Fitting an antibody to the loops of a cofactor biosynthesis domain

How does an antibody grip a surface where greasy side chains, charges and bare backbone lie side by side? That is the problem posed by our target, a dinitrogenase iron-molybdenum cofactor biosynthesis domain-containing protein from Methanomassiliicoccales. The site is mostly loop, with an aromatic tyrosine, a flexible methionine, an aspartate and several lysines, bordered by strands and helices. Every structure and outcome here reflects how a prediction model sees the interface, and none comes from a laboratory measurement.

The target sequence is: MEADKPRMTLDGYYHWISVNGERYEMDVIIHRDGSVTERFEELSIPYKYGFHIPLSEAELDFLKQEKPKKVIIGCGYKGMMDLTLGAKEFMKSFDYVAKTTQDAIQIINEGKEQDFVAIMHVKC

The starting antibody Fv is: VH: QVQLVESGGVVVQPGGSLRLSCAASGFTLDGGSMHWVRQAPGKGLEWVSLIVLLVDAAHYSDSVKGRFTISRDNSKNSLYLQMNSLRTEDTALYYCAKTPPYSPSGGGFHAWGQGTLVTVSS VL: QSVLTQPPSASGTPGQRVTISCSGSSANIGRASVNWYQHLPGTAPKLLIYSNNKRPSGVPDRFSGSKSGTSASLAISGLQSEDEADYYCAAWDEDGNLVFGGGTKLTVL

Computed backbone of the complex, before any changes:
């Protein structure tokens, strides 16, 4: 039996995101149980092209344990965080969406799916 | 192997509209960003617009905001620029350009087309 | 008026070293990397330098780039007649716009 997940209320703007009133000034993961941790983007540094660190498959292995019904990816307020080819391949096993971070916030706040993991980039 | 080919540049009157196309080959429109960059006669390069291919997010220079719309059609592997309310200062050679596949703002433009000429004149 | 300032022209003789400056601000070069493009009139621009100092495949190592503070520089050593072209620096600004320098016409004498 799946435990009730707390209802989520998000807000944010360039350089930050707020999750249930708690403000984060770095990229975050919102886990299936509603807990929030810092994105460990260092795992994607080897996949860097130019100046941007993408979201790579090296960061995604935790999804195999959590097995959320949906994965929501906030790709930055201007959409500038891309996924590597390996990340796109990895994500084929999941029902996921990639949006600007503002649109991802809106999807979460609408609350149509409460069984999710979110990976939220708070810069461009 | 990567190729970009622009088309649609013609002579048009001020206040008119025009749609430019950029046909892509050798890659799919699924990562990085695509851009329009223009060069007016006797002037330097000027960035016009971009679209981030993963999320379909569009951005515009202040000089074209509200008049131009960038879009793409993955089934035709093509990028478009809809230009409305054209002004004489929009006269330029228009290039499309592409960043690397997972770097929408980094790595520079590794691929460019040869350009299509738009002339806005009475 | 270009946001990034380049000299409008530069010249050198074959074999010499030439530098082309690009001056910006904390809103662009001070926070973002610089790319350089070579543009031969009648052709598409070509990426010459990215990430301040990296060369794409096929660009000779006599082309080099550097960045210090809010300024960048392109250096061309061993100048050759085919280096005669327009050269543009480019960087992202804090608003997410791409900005180009005004361009430098390099003449090989």
């Amino acid at each position: 039996m799946e435990a009730d997940k707390p209802r989520m209320t998000l807000d944010g703007y360039y350089h930050w995101i707020s999750v249930n009133g708690e403000r984060y000034e770095m990229d975050v993961i919102i886990h299936r149980d509603g807990s929030v941790t810092e994105r460990f983007e260092e795992l994607s540094i080897p996949y860097k092209y130019g100046f941007h660190i993408p979201l790579s498959e090296a960061e995604l292995d935790f999804l195999k344990q959590e097995k959320p019904k949906k994965v929501i990816i906030g790709c930055g307020y201007k959409g500038m965080m891309d996924l590597t080819l390996g990340a796109k391949e990895f994500m084929k096993s999941f029902d996921y969406v990639a949006k600007t971070t503002q649109d991802a916030i809106q999807i979460i706040n609408e609350g149509k799916e409460q069984d999710f993991v979110a990976i939220m980039h708070v810069k461009c | 192997q990567v190729q970009l080919v622009e088309s649609g540049g013609v002579v048009v009157q001020p206040g008119g509209s025009l749609r430019l196309s950029c046909a892509a080959s050798g890659f799919t429109l699924d990562g990085g960003s695509m851009h329009w960059v223009r060069q007016a006669p006797g002037k330097g390069l000027e960035w016009v617009s971009l679209i981030v291919l993963l999320v379909d997010a569009a951005h515009y220079s202040d000089s074209v905001k509200g008049r131009f719309t960038i879009s793409r059609d993955n089934s035709k592997n093509s990028l478009y620029l809809q230009m409305n309310s054209l002004r004489t200062e929009d006269t330029a050679l228009y290039y499309c350009a592409k960043t690397p596949p997972y770097s929408p703002s980094g790595g520079g433009f590794h691929a460019w087309g040869q350009g299509t000429l738009v002339t806005v004149s009475s | 008026q270009s946001v990034l300032t380049q000299p409008p022209s530069a010249s050198g003789t074959p074999g010499q070293r030439v530098t082309i400056s690009c001056s910006g601000s904390s809103a662009n070069i001070g926070r973002a990397s610089v790319n350089w493009y070579q543009h031969l009139p009648g052709t598409a621009p070509k990426l010459l330098i990215y990430s301040n100092n990296k060369r794409p495949s096929g660009v000779p190592d006599r082309f080099s780039g550097s960045k210090s503070g809010t300024s960048a520089s392109l250096a061309i050593s061993g100048l050759q007649s085919e280096d005669e072209a327009d050269y543009y620096c480019a960087a992202w600004d804090e608003d997410g716009n791409l900005v180009f320098g005004g361009g430098t016409k390099l003449t090989v004498l």

Heavy-chain residues carry the prefix H:, light-chain residues carry L:, and target residues have no prefix. Numbering runs sequentially along each chain, without an antibody numbering scheme.

At the outset, CDR-H2 lays hydrophobic side chains against M80 and the strand residues C75, A98 and K99, while CDR-H3 lies against Y49 and D82. In CDR-H1, the backbones of H:D30 and H:G32 hydrogen-bond to K88 and D82, respectively. Each variant is compared with the reference, the best design so far.

We begin with H:P100K/H:G107S, which our calculations indicate disfavors complex formation. In the reference, both CDR-H3 residues sit by Y49, the proline resting against it and the glycine just grazing it. The variant has no reliable pose. Proline and glycine both have unusual backbone preferences, so the loop may lose its shape, though we cannot say which mutation is responsible.

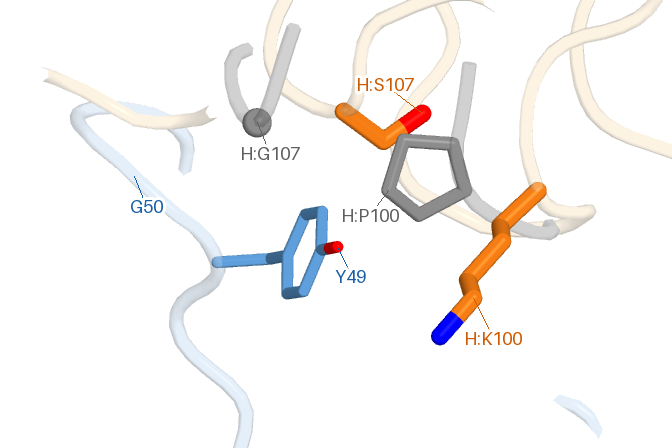
H:P100K/H:G107S beside Y49 and G50, with old side chains in gray, new ones in orange and target residues in blue. These views use one predicted model apiece and draw its polar contacts as dashes; the text counts only contacts that most of the models share.

With H:S103D, the complex is predicted to bind more tightly than the reference. The serine lies against Y49, whereas the aspartate only brushes it, and neighboring H:P104 loses its contact with D82. These contacts do not explain the gain. We carry H:S103D forward.

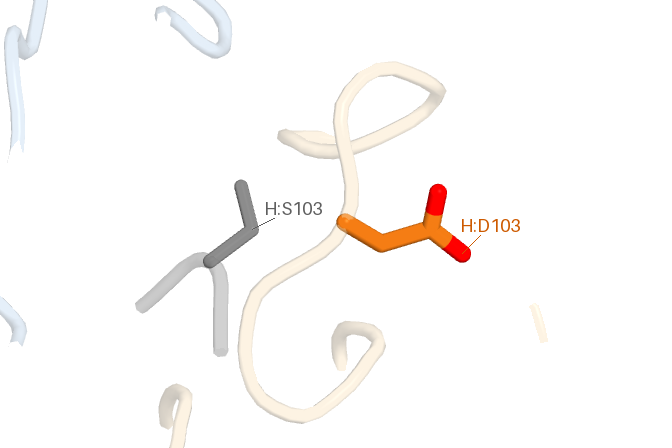
H:S103D, with the old binder laid onto the new pose and no target residue close enough to draw.

H:L54F/L:S33R pushes predicted binding sharply downward. H:L54 normally sits against D82 and A98, and L:S33, in CDR-L1, lightly touches G50. With both enlarged, the model cannot settle on a pose. Crowding is plausible, but it could arise at either position.

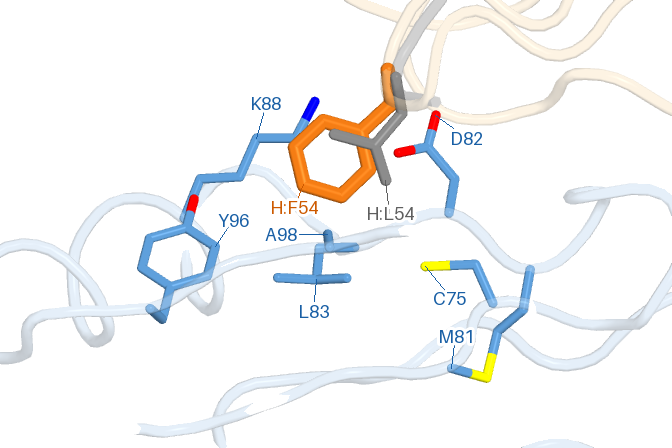
H:L54F among C75, M81, D82, L83, K88, Y96 and A98.

After L:N97F, the computed affinity is about the same. Neither side chain at this CDR-L3 position keeps a steady hold on the target, so the new ring has no evident partner. Elsewhere, H:P104 regains D82 while H:Y102 leaves P54 and T84. The reference stands.

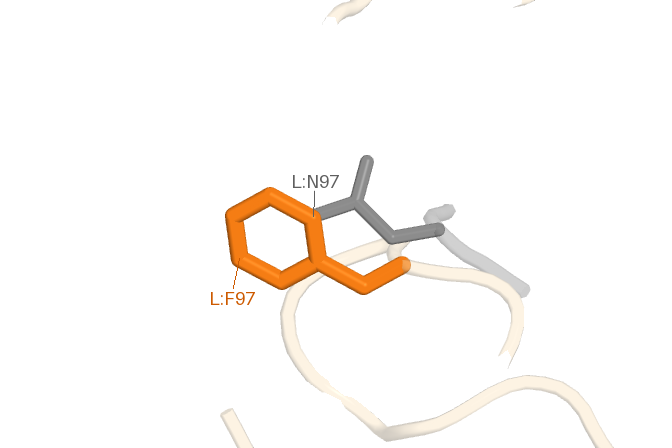
L:N97F, with no target residue near enough to be shown.

The predicted effect of H:V55I on binding is essentially neutral. This CDR-H2 valine meets C75, G79, A98 and K99; isoleucine keeps them all and also reaches T100. There seems to be room for another carbon, but filling it brings no clear reward, so valine stays.

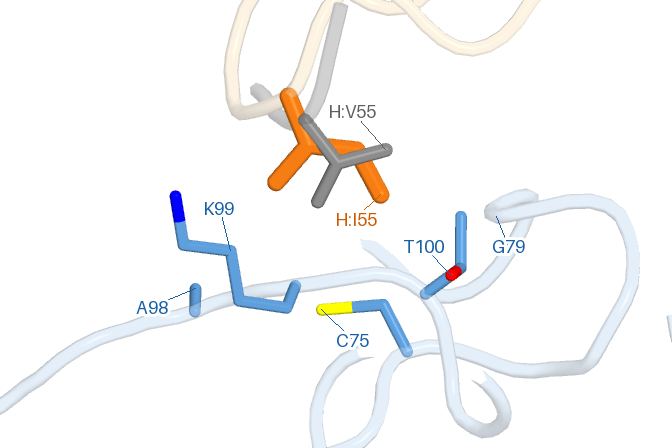
H:V55I beside C75, G79, A98, K99 and T100.

Our calculations indicate that H:G31R/H:Y102F strongly disfavors the complex. Beforehand, H:G31 skims D82 and K88, and H:Y102 leans on P54 and T84. Afterward there is no dependable pose to inspect. A long cation near K88 could be unwelcome, but the tyrosine loses its hydroxyl at the same time, and we cannot separate the two.

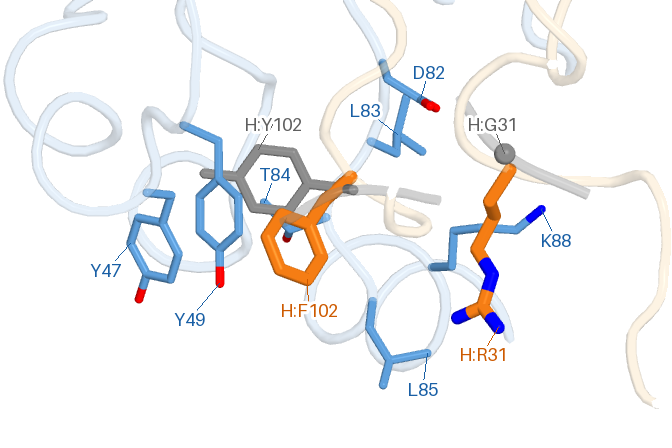
H:G31R/H:Y102F with Y47, Y49, D82, L83, T84, L85 and K88.

The H:P101L variant is expected to bind less tightly than the reference. The proline makes only glancing contact with D82, whereas leucine meets L85. H:Y102 also picks up L85 but gives up P54, and H:P104 regains D82. Two leucines together look attractive, yet that pairing may not repay the loss of proline's restraint on CDR-H3.

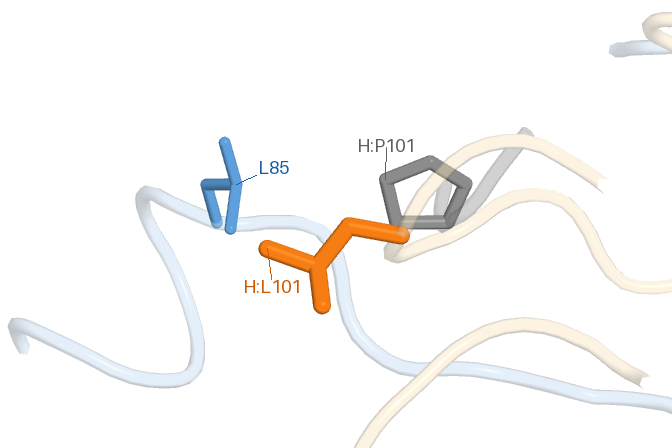
H:P101L next to L85.

H:G32K drives modelled binding far downward. The glycine hydrogen-bonds to D82 through its backbone, and one might imagine a lysine adding a salt bridge. Instead, no convincing pose emerges. Perhaps this close approach leaves no space for a side chain, or needs a backbone conformation that suits glycine.

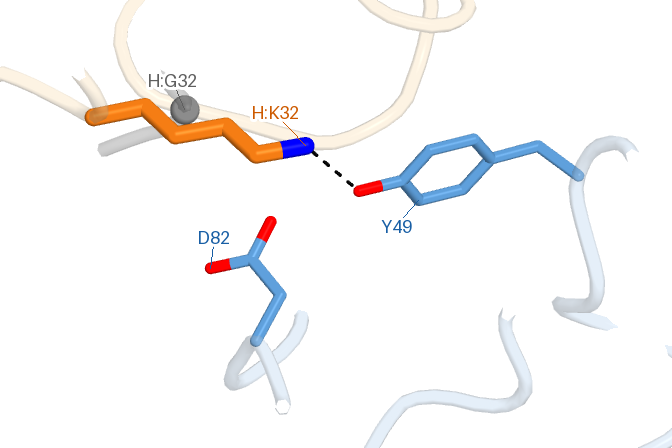
H:G32K near Y49 and D82.

After H:V52A/H:L54F, the predicted affinity is lower. Valine at H:52 rests on M80, while the smaller alanine only grazes G79 and M80. At H:54, phenylalanine keeps A98 and trades D82 for C75, L83 and K88. So the ring can be accommodated here, but its wider reach does not rescue the pair. Thinner cover over M80 may contribute, although neither mutation is tested alone.

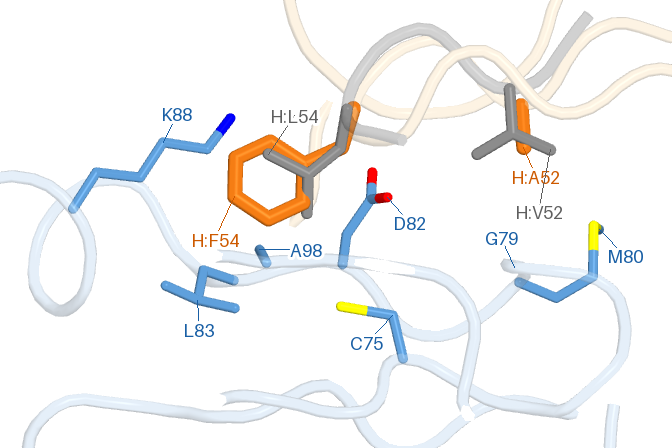
H:V52A/H:L54F with C75, G79, M80, D82, L83, K88 and A98.

The computed effect of H:G32P is strongly negative. Again we replace the glycine whose backbone bonds to D82, and again the pose becomes uncertain. Proline has no amide hydrogen to donate, but lysine has one and fares poorly too. A need for glycine's small size or flexibility would account for both.

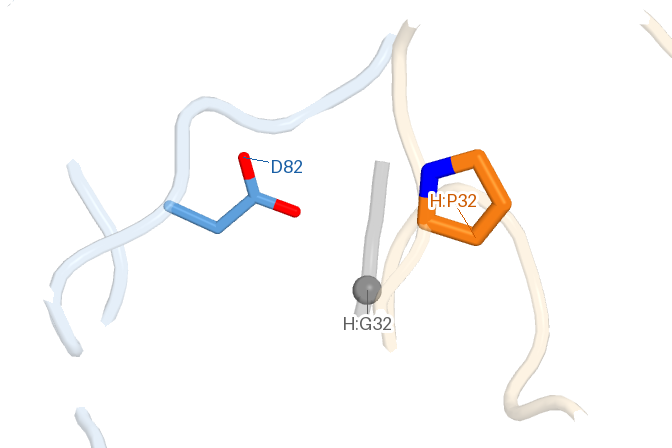
H:G32P beside D82.

Our calculations indicate that H:V55L/H:P104Q favors complex formation. Leucine keeps C75 and K99, releases G79 and A98, and reaches T100, while neither residue at H:104 has a steady contact. The pose shifts: H:A57 settles against G79 and M80, and H:V52 adds D82. Meanwhile H:L54 leaves A98, and H:H59 loses K78, including a hydrogen bond to its backbone. The benefit may come from this reseating of CDR-H2, though neither mutation can claim it alone. Both enter the reference.

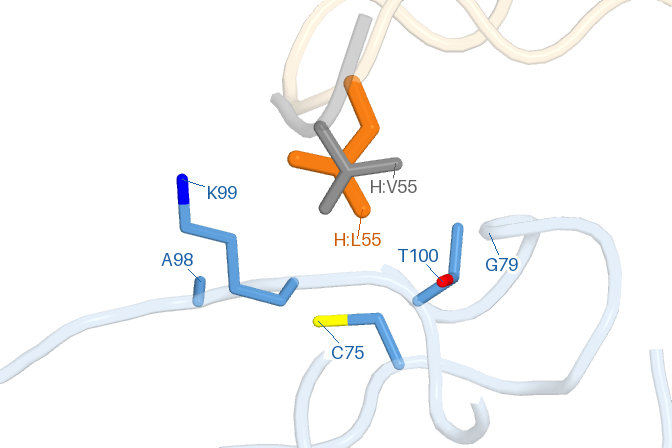
H:V55L with C75, G79, A98, K99 and T100.

The H:G31Y/H:L50V variant probably binds less tightly, though this prediction carries some doubt. Tyrosine only skims K88, just as glycine does, and shortening H:L50 in CDR-H2 removes its light touch on M80. The pair seems to give up a little nonpolar contact for nothing in return, and we leave it behind.

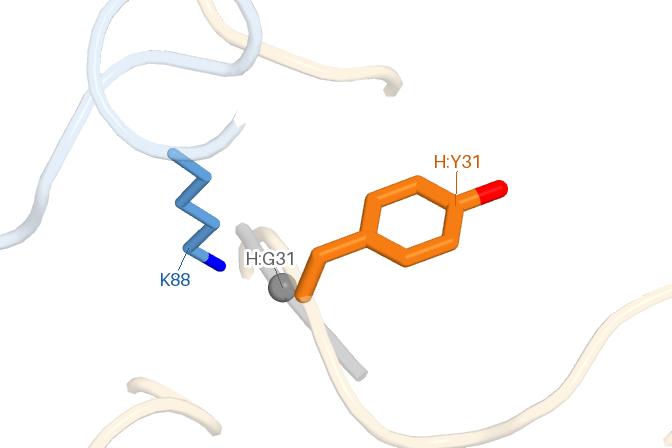
H:G31Y near K88.

H:A57I sends predicted binding steeply downward. Alanine's methyl group lies against G79 and M80, and with isoleucine the model finds no trustworthy pose. Because G79 has no side chain, the antibody can come close to the target backbone here, and a bulky, branched residue probably does not fit.

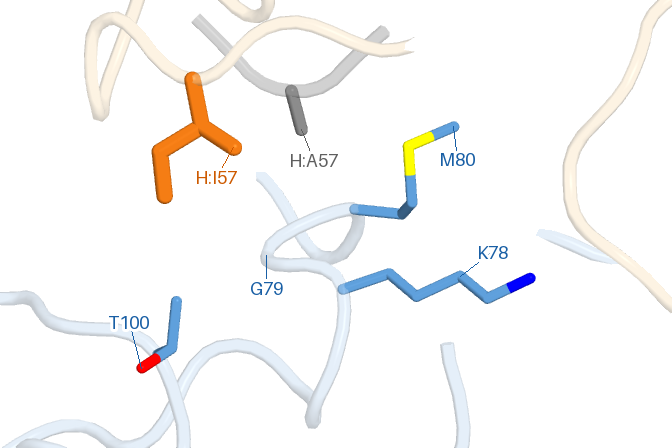
H:A57I among K78, G79, M80 and T100.

After H:G32N/H:L55T, the expected affinity is much lower. The reference has the glycine's backbone bond to D82 and the leucine's contacts with C75, K99 and T100; the variant has no well-defined pose. The result agrees with the other replacements of H:G32, so it says little about whether the shorter, polar threonine is tolerated.

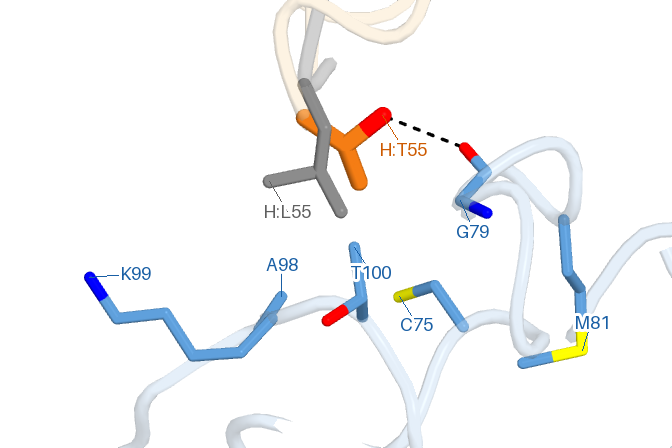
H:L55T with C75, G79, M81, A98, K99 and T100.

The predicted effect of H:Y102P is strongly positive. In the current reference, the tyrosine only brushes D82 and T84, whereas proline nestles against both and against Y49 and P54. L:S33 also meets Y49 and forms a backbone-to-backbone hydrogen bond with it, while H:G32 loses its bond to D82 and H:L54 loses contact with that aspartate. A compact ring, following two other prolines, plausibly stiffens CDR-H3 and lets it sit closer. This becomes the reference.

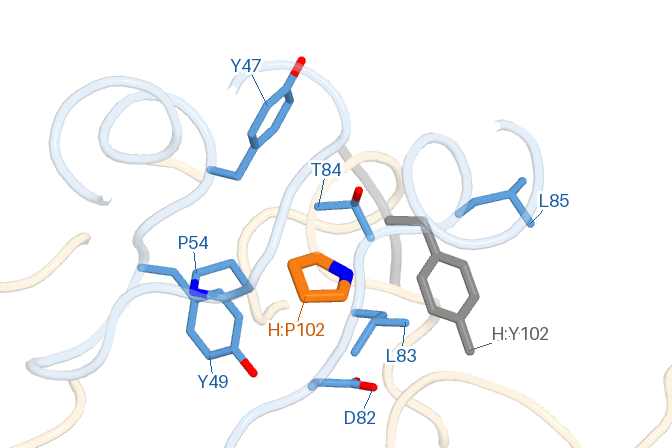
H:Y102P with Y47, Y49, P54, D82, L83, T84 and L85.

Our calculations indicate that L:R31G is roughly neutral toward complex formation. Removing this CDR-L1 side chain costs the contact with F51, but the hydrogen bond to K48 survives, since it uses the antibody's backbone. The arginine side chain apparently adds little, though with no gain from removing it, it stays.

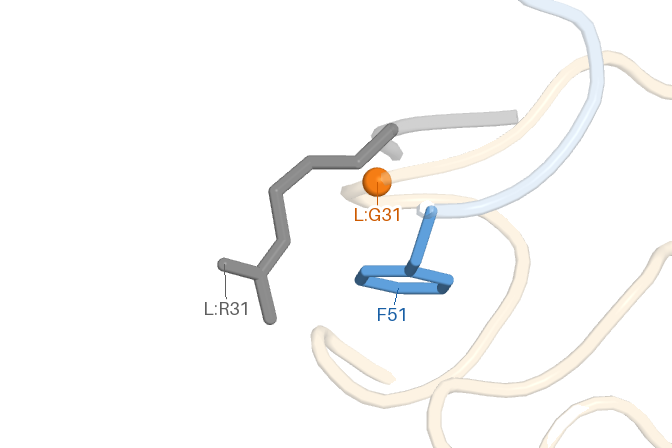
L:R31G beside F51.

The H:G107N variant is modelled to bind about as tightly as the reference. Glycine grazes Y49, and asparagine has no steady partner. H:L54 regains D82, while L:S33 and L:W92 both lose Y49, including the serine's backbone hydrogen bond. Those light-chain contacts therefore seem dispensable, or else compensated. We keep the glycine.

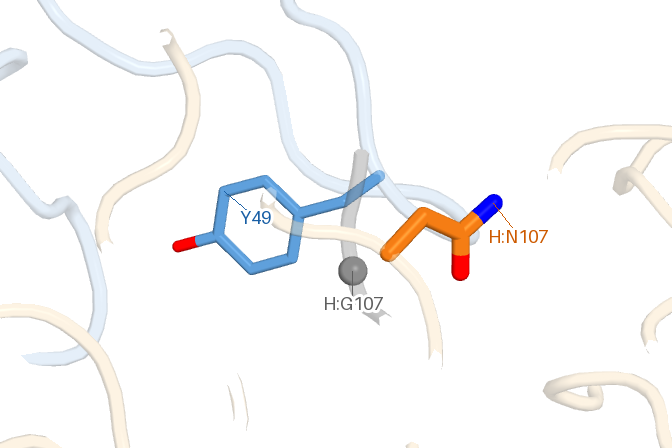
H:G107N near Y49.

The best design overall thus carries H:V55L/H:Y102P/H:S103D/H:P104Q, with the light chain unchanged. It has a confidently modelled interface and is predicted to bind far better than the start.

Its sequence is: VH: QVQLVESGGVVVQPGGSLRLSCAASGFTLDGGSMHWVRQAPGKGLEWVSLIVLLLDAAHYSDSVKGRFTISRDNSKNSLYLQMNSLRTEDTALYYCAKTPPPDQSGGGFHAWGQGTLVTVSS VL: QSVLTQPPSASGTPGQRVTISCSGSSANIGRASVNWYQHLPGTAPKLLIYSNNKRPSGVPDRFSGSKSGTSASLAISGLQSEDEADYYCAAWDEDGNLVFGGGTKLTVL

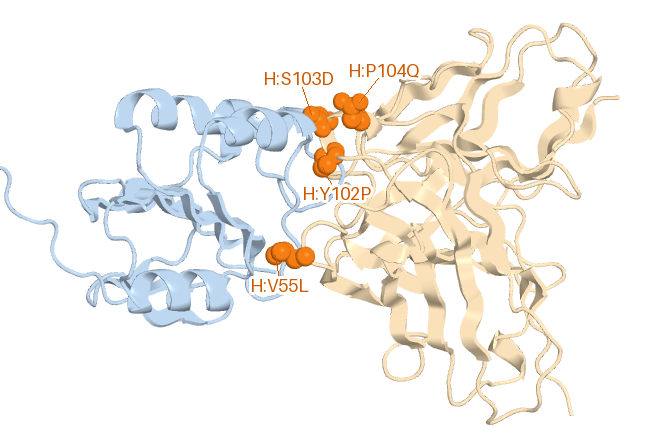
The whole final complex, with the target in pale blue, the antibody in pale orange and the side chains that differ from the start as orange spheres.

So what does this target want? The predictions favor a compact CDR-H3, with proline at H:102 against Y49, P54, D82 and T84, and prolines retained at H:100 and H:101. They favor aspartate at H:103, which in the final model touches Y47, T84 and L85 and hydrogen-bonds to the backbone of L85 and G86. A carboxylate suits the amide groups at the start of a helix, although the like-charged E57 is close. H:P101 and H:Q104 also meet L85.

In CDR-H2, they favor moderately sized aliphatic side chains: valine at H:52 over M80, leucine at H:54 against A98, and leucine at H:55 against C75, K99 and T100, the last adopted together with H:Q104. Position H:57 needs to stay small against G79 and M80. Around the edge, the backbone of H:D30 holds K88, and CDR-L1 and CDR-L3 cover K48 through F51, with some apparent latitude.

The predictions argue against bulk at H:57 and against replacing H:G32, at least while it bonds to D82. Both pairs containing H:L54F also lose ground. Above all, they favor close fit over added size, since a larger side chain that touches more of this target need not improve predicted binding.